# Designing a minibinder against a putative PIN family toxin

The target is a putative PIN family toxin component of a toxin-antitoxin system from unclassified Candidatus Altiarchaeales, possibly a single domain of that protein.

Target sequence: MKIVVLDTNILISATFWDGNESKLIEKVEEENVVMVTSPEILDEFRRTLAKDRFPLTSEEIDDTVSRMSLLAMIIHPQTKVNVVKDDLEDNKFLECALDAGADFIVSGDRHLLDLKIFKGIKIVKCKKFLEIFGN

Starting binder sequence: MEKNKEYRKKLEVWYKVVVEKFKEFDPDNPKVIEAIKILKDIYEFIDEKIKNGIDGEELFELFQLFNTIYLLLLKKLRE

Structure prediction before any mutation:
Amino acid sequence: MKIVVLDTNILISATFWDGNESKLIEKVEEENVVMVTSPEILDEFRRTLAKDRFPLTSEEIDDTVSRMSLLAMIIHPQTKVNVVKDDLEDNKFLECALDAGADFIVSGDRHLLDLKIFKGIKIVKCKKFLEIFGN
Amino acid sequence: MEKNKEYRKKLEVWYKVVVEKFKEFDPDNPKVIEAIKILKDIYEFIDEKIKNGIDGEELFELFQLFNTIYLLLLKKLRE
């Protein structure tokens, strides 16, 4: 069974739309894939949900974050990574994945995707990830 | 019903995945063998605590203990 870290936009997409991202979360719910996250990633997820483009109450935000948190194993990364220079916020996904022993990071972000592989961790788009495990 | 059953299942799934991560190293390495033994002992301790009844705060602390030990053991093997 593979360990995966999802970037914030994957979490957001899975929350609001039927598509590849929600299918990935279904595999987590079915225990076919293990999702790992960190307090830093969950904090970004919460802040993104709070933006004006998402018409959620504070209670709805709390419920949404809680449900996603219950699906994941939460770890507290101790290794610092400074590989992505153009977007320092992206390094938290690498830190989480490295310390958790993740097999994949699933992301649509160009700065992460351009790495392709980081210390044995494969960085792929959601569609590509599902093609690897959909079969 | 059963929060306890759900918690035990989550721990079991995570434990199995973590052990498989250590087996990706050399399984004949004494450090790998010892790491797996340590994780097994902690898993069994936490599983017994959940089975006998545990509050959510104690459960959170025990999962964090397991994960702290896992991360330290994994880091040592990479060195």

All structures and binding effects here are computed, and only experiments could confirm them.

## Helix 1 and helix 3 at the interface

What does p.Lys10Arg, in the binder's first helix, do to the starting design? Predicted affinity decreases. Lys10 hydrogen-bonds to the backbone of target Leu70 and Ala72 and rests against Met73. Arginine keeps the charge, yet the complex cannot be modelled reliably, perhaps because its broader tip fits this arrangement poorly.

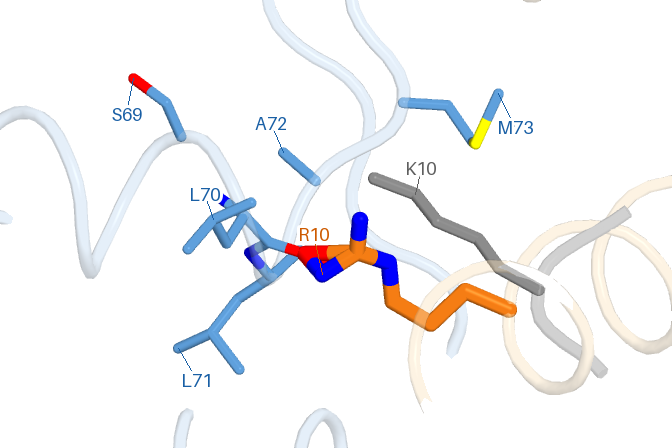
Close-up of p.Lys10Arg with target Leu70, Ala72 and Met73, showing the old side chain in gray, the new in orange and the target in blue. Throughout, dashed lines are the polar contacts of just the one model drawn; some don't hold up in repeat predictions, and the text doesn't count them.

How does p.Val13Ala, one turn along, fare? It brings a predicted loss. Valine sits against target Met1, which the smaller alanine only grazes, so nonpolar contact is probably sacrificed. Helix 3 also trades contacts: binder Phe60 meets target Ile74 and Ile75, while Gln64 and Asn67 lose hydrogen bonds.

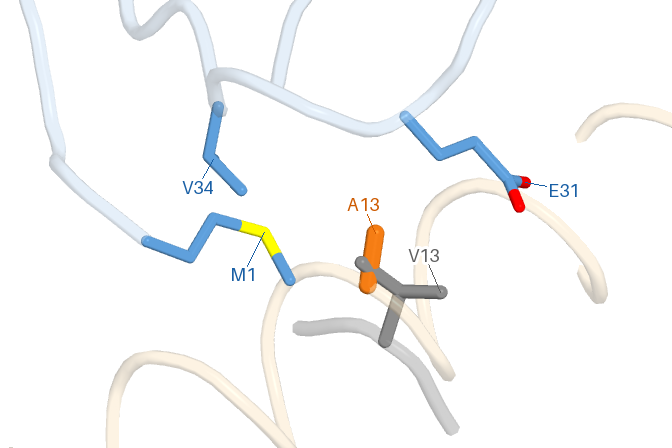
Position 13 in p.Val13Ala, with target Met1, Glu31 and Val34.

What follows from p.Leu71Asn in the binder's helix 3? Predicted affinity is about the same. Leucine leans on target Asp99, and asparagine adds hydrogen bonds to that residue's side chain and backbone. Binder Lys75 also bonds to target Thr79, while Asn67 leaves Met73. The new bonds may only repay the cost of displacing water.

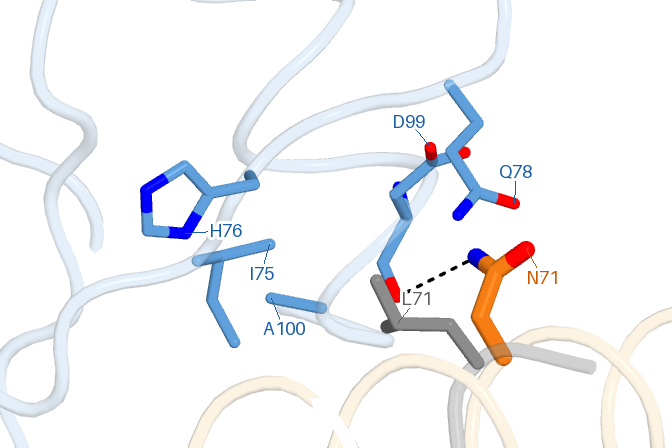
The p.Leu71Asn site with target Ile75, Gln78 and Asp99.

What happens with p.Lys10Ile? The result is a predicted loss, with no dependable binding geometry. Isoleucine's short, branched hydrocarbon cannot donate lysine's hydrogen bonds to the backbone of target Leu70 and Ala72, a likely cause.

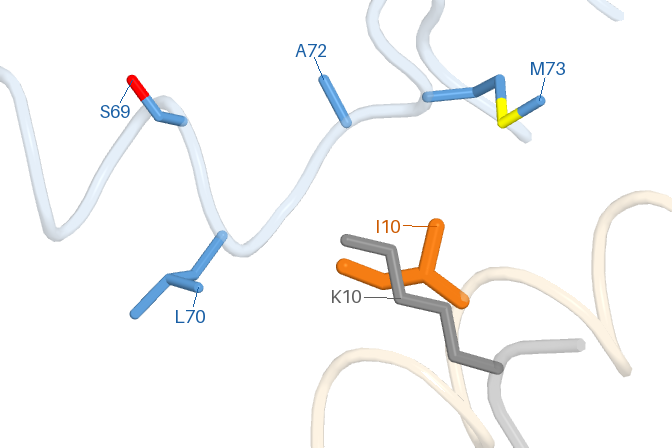
Target Leu70, Ala72 and Met73 around p.Lys10Ile.

How does the design respond to p.Tyr70Lys in helix 3? Predicted affinity decreases sharply. The binder's tyrosine lies against target Ala100 and hydrogen-bonds to its backbone. With lysine the binder's placement becomes uncertain, suggesting that a flexible, charged chain cannot replace a rigid ring with a hydroxyl.

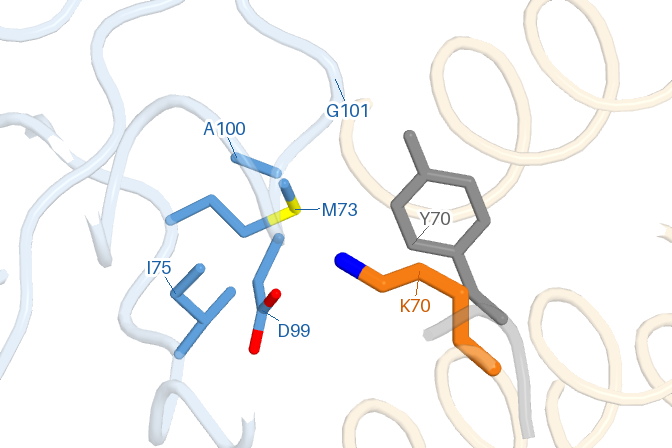
Close-up of p.Tyr70Lys with target Met73, Ala100 and Gly101.

What is the effect of p.Arg78Lys, at the end of helix 3? Predicted affinity falls. Arginine hydrogen-bonds to the backbone of target Leu98, which lysine scarcely reaches. Since the charge is unchanged, arginine's length and multiple hydrogen-bond donors probably matter.

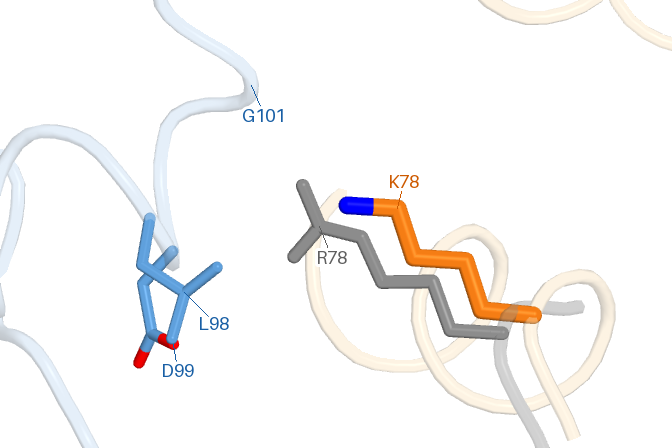
The p.Arg78Lys site with target Leu98, Asp99 and Gly101.

Where does p.Leu74Val, also in helix 3, leave the design? It causes a large predicted loss, and the model settles on no convincing complex. Leu74 only brushes target Asp99 and Gly101, so its contacts do not explain the result. Valine's weaker preference for helices may contribute.

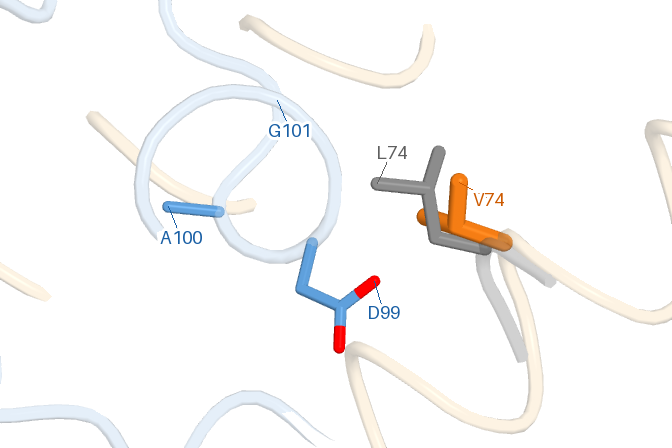
The p.Leu74Val variant laid onto the earlier design's pose, with target Asp99, Ala100 and Gly101.

## Helix 1 and the target's N-terminal region

How does p.Lys10Met compare with the running best, still the starting design? Predicted affinity drops steeply, and the binding mode is unresolved. Methionine resembles lysine in shape but lacks the charged amine that bonds to the backbone of target Leu70 and Ala72. Shape alone appears insufficient.

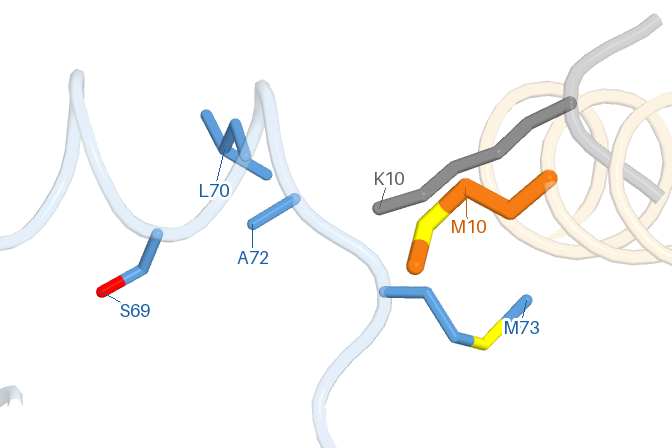
Position 10 in p.Lys10Met, with target Leu70, Ala72 and Met73.

What does p.Val13Phe do? There is no clear predicted change, and valine stays. The ring extends contact from target Met1 to Glu31 and Val34, but binder Lys9 loses Glu31 and Asn67 loses Met73. These changes may cancel out.

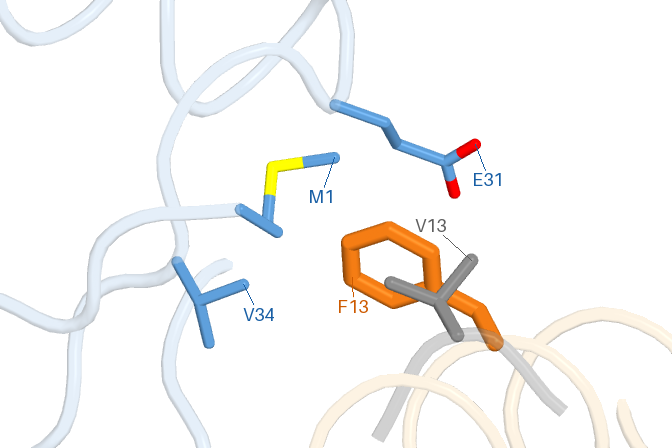
Target Met1, Glu31 and Val34 around p.Val13Phe.

What comes of p.Lys9Gly in helix 1? Predicted affinity decreases, leaving the binder without a trustworthy placement. Lys9 lies against target Glu31. Glycine removes that side chain and tends to loosen helices, and either effect could be responsible.

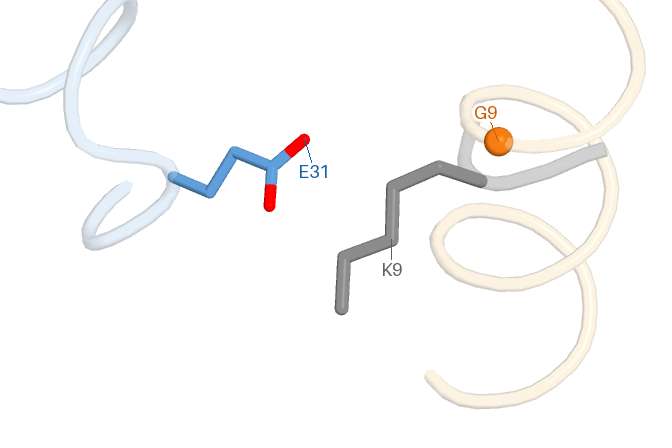
Close-up of p.Lys9Gly with target Glu31.

What about p.Lys10Ala? It gives a large predicted loss and no well-defined complex. A methyl group can supply neither lysine's bonds to target Leu70 and Ala72 nor its reach toward Met73. Together with isoleucine and methionine, this points to a need for a long hydrogen-bond donor.

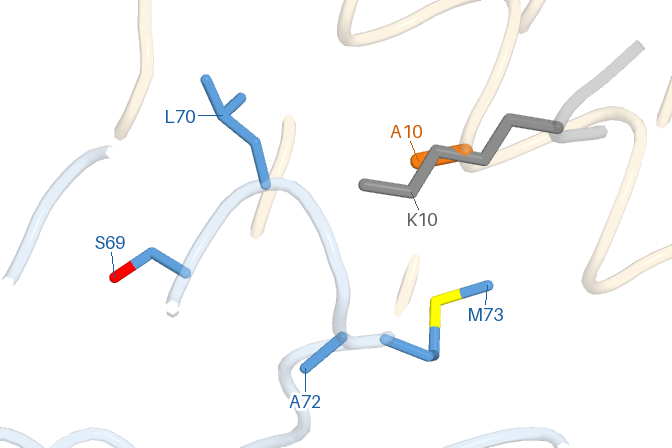
The p.Lys10Ala site with target Leu70, Ala72 and Met73.

How does p.Val17Leu, further along helix 1, turn out? Predicted affinity decreases greatly. Valine nestles among target Met1, Ile3 and Val34, whereas the leucine variant cannot be positioned with confidence. Both are hydrophobic, so leucine's extra length and different branching probably crowd a snug site.

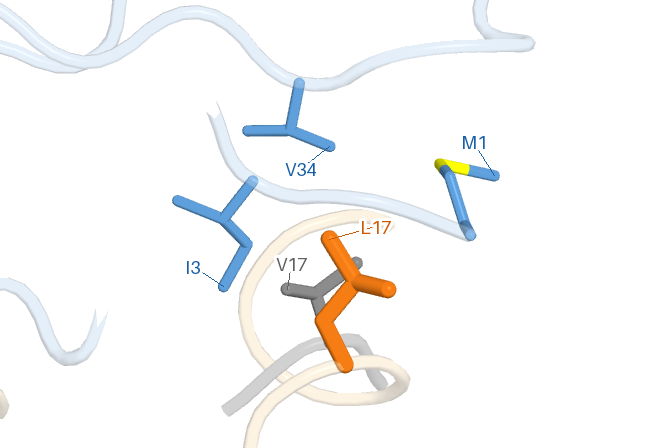
Position 17 in p.Val17Leu, with target Met1, Ile3 and Val34.

## Around the target's Met73 loop and Leu98 to Gly101

What does p.Asn67Ser, in the middle of helix 3, bring? It brings a large predicted gain, and this design becomes the running best. Asparagine touches target Met73 and Ile75 and hydrogen-bonds to the backbone of Ile74, while serine keeps only the Met73 contact.

Helix 1 changes too. Binder Lys10 gives up target Leu70, Ala72 and Met73 for a salt bridge with Glu31, and Trp14 gains contact with Ala72. The smaller side chain may let the whole binder settle differently, outweighing the lost bonds.

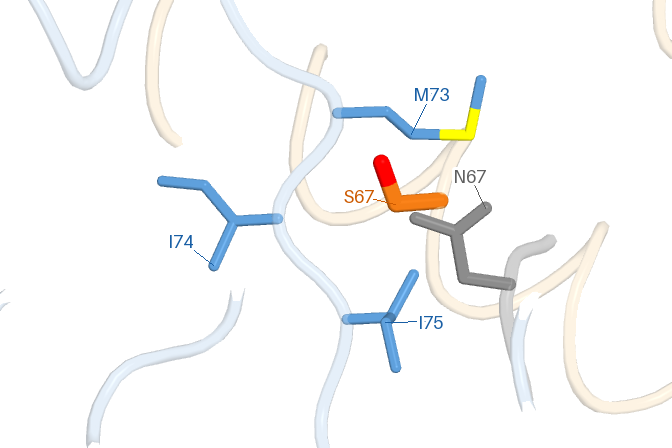
Close-up of p.Asn67Ser with target Met73, Ile74 and Ile75.

With Ser67 in place, what does p.Leu71Phe do? Predicted affinity is essentially unchanged, so leucine is retained. The binder's leucine now rests on target Ile75, while phenylalanine meets Gln78 and Asp99 instead. Binder Val18 and Phe66 also reach target Met73, without evident benefit. Position 71 seems tolerant of varied chemistry.

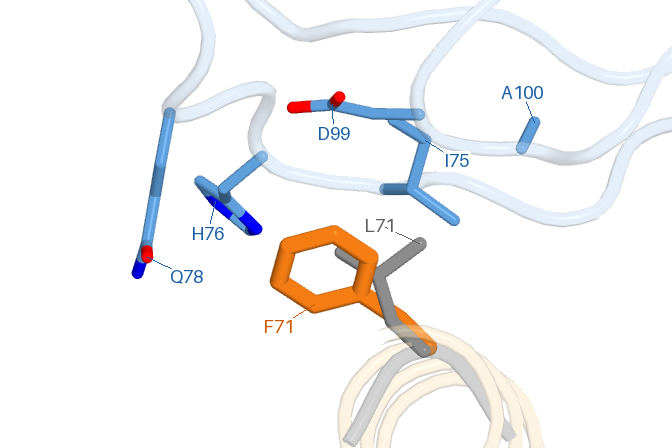
Target Ile75, Gln78 and Asp99 around p.Leu71Phe.

How does p.Tyr70Phe fare? The predicted loss is large. Tyrosine contacts target Met73 and Ala100 and bonds to the Ala100 backbone, but phenylalanine hardly meets either residue. Only the hydroxyl is removed, so its hydrogen bond probably anchors the ring.

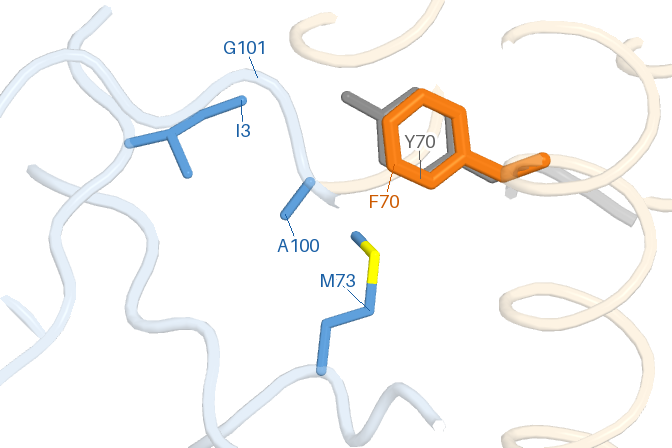
The p.Tyr70Phe site with target Met73, Ala100 and Gly101.

What is the outcome of p.Ser67Met? Predicted affinity decreases markedly, and no reliable arrangement emerges. Serine fits against target Met73, where a long methionine may hold the two surfaces apart. Of the three residues tried here, the smallest does best.

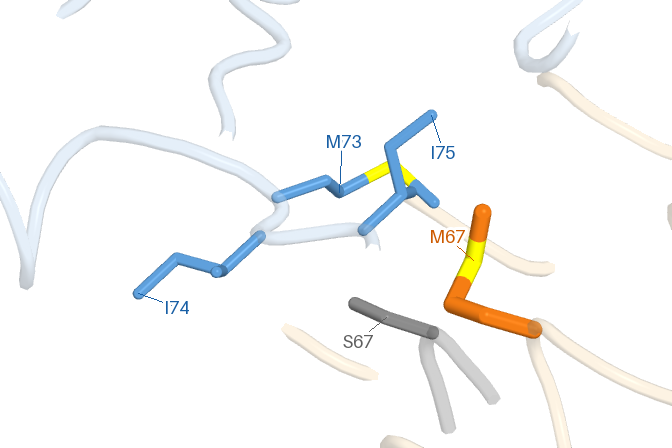
Position 67 in p.Ser67Met, with target Met73, Ile74 and Ile75.

What follows from p.Arg78Met? It produces a large predicted loss. Methionine cannot make arginine's hydrogen bond to the backbone of target Leu98 and keeps no lasting contact with the target. A new contact between binder Val18 and target Met73 does not compensate. As with lysine, losing the Leu98 bond is the likely cause.

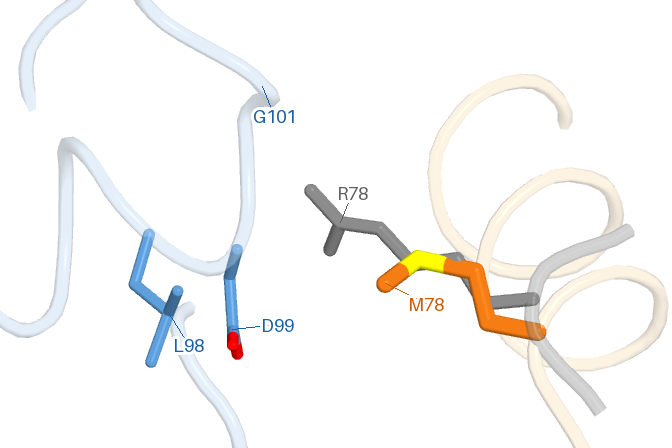
Close-up of p.Arg78Met with target Leu98, Asp99 and Gly101.

What does p.Lys10Arg do in the design carrying Ser67? Predicted affinity increases, making this the running best. Arginine keeps lysine's contact and salt bridge with target Glu31, and also lies against target Leu71 and hydrogen-bonds to the Leu70 backbone. Binder Val18 and Phe66 gain contact with target Met73.

The same mutation gives a predicted loss in the starting design. Ser67 apparently changes the surroundings of position 10, so that arginine's branched tip can serve both Glu31 and the backbone. A mutation's value can depend on the rest of the binder.

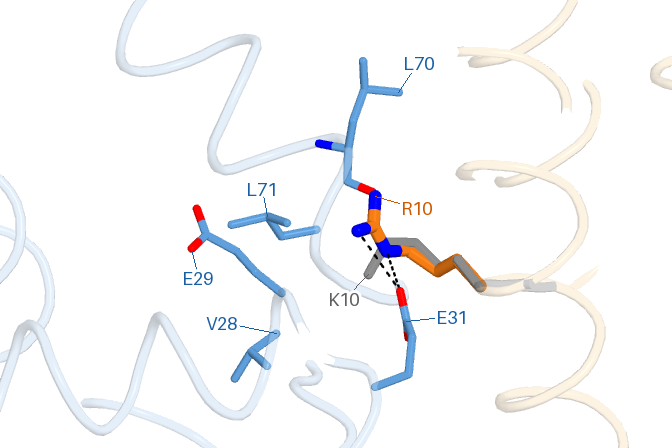
Position 10 in p.Lys10Arg, with target Glu31, Leu70 and Leu71.

## What the target wants from a binder

The best design overall carries p.Lys10Arg + p.Asn67Ser. It has a confidently modelled interface and a large predicted gain over the start.

Final binder sequence: MEKNKEYRKRLEVWYKVVVEKFKEFDPDNPKVIEAIKILKDIYEFIDEKIKNGIDGEELFELFQLFSTIYLLLLKKLRE

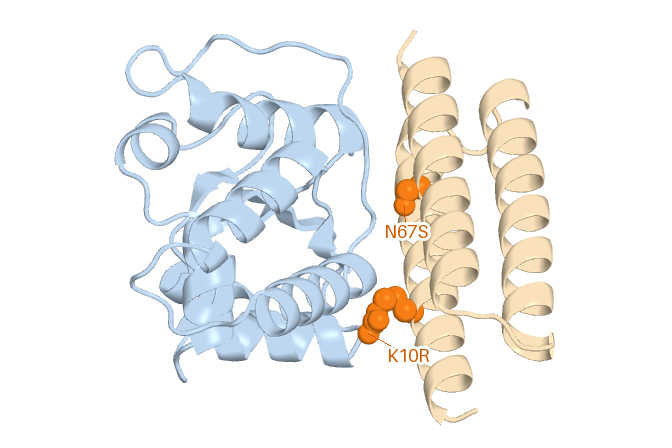
The whole final complex, with the target in pale blue, the binder in pale orange and the side chains that differ from the start as orange spheres.

The predictions favor a hydrophobic center held by precisely placed polar groups. On helix 1, the binder's Val17 fits target Met1, Ile3 and Val34, and position 13 accepts valine or phenylalanine. Binder Trp14 covers target Val34, Ala72 and Met73, while Leu59, Phe60 and Phe63 on helix 3 gather on target Leu70. Those four residues are never mutated, so their importance is inferred from contacts alone.

Several polar side chains hold on to the target's backbone: Tyr70 at Ala100, Arg78 at Leu98 and Arg10 at Leu70. Arg10 also pairs with target Glu31, beside binder Lys9. The untested Lys21 likewise combines a backbone bond, to target Gly101, with a salt bridge to Asp103. Position 67 does best with a small serine, and arginine outperforms lysine at position 10 only once that serine is present. Position 71 is comparatively forgiving.

The predictions disfavor nonpolar replacements at binder positions 10 and 78, lysine at 70 or 78, and glycine at 9. They also argue against shrinking Val13 or lengthening Ser67. Even seemingly conservative swaps, such as p.Val17Leu, p.Tyr70Phe and p.Leu74Val, carry large predicted losses against this target.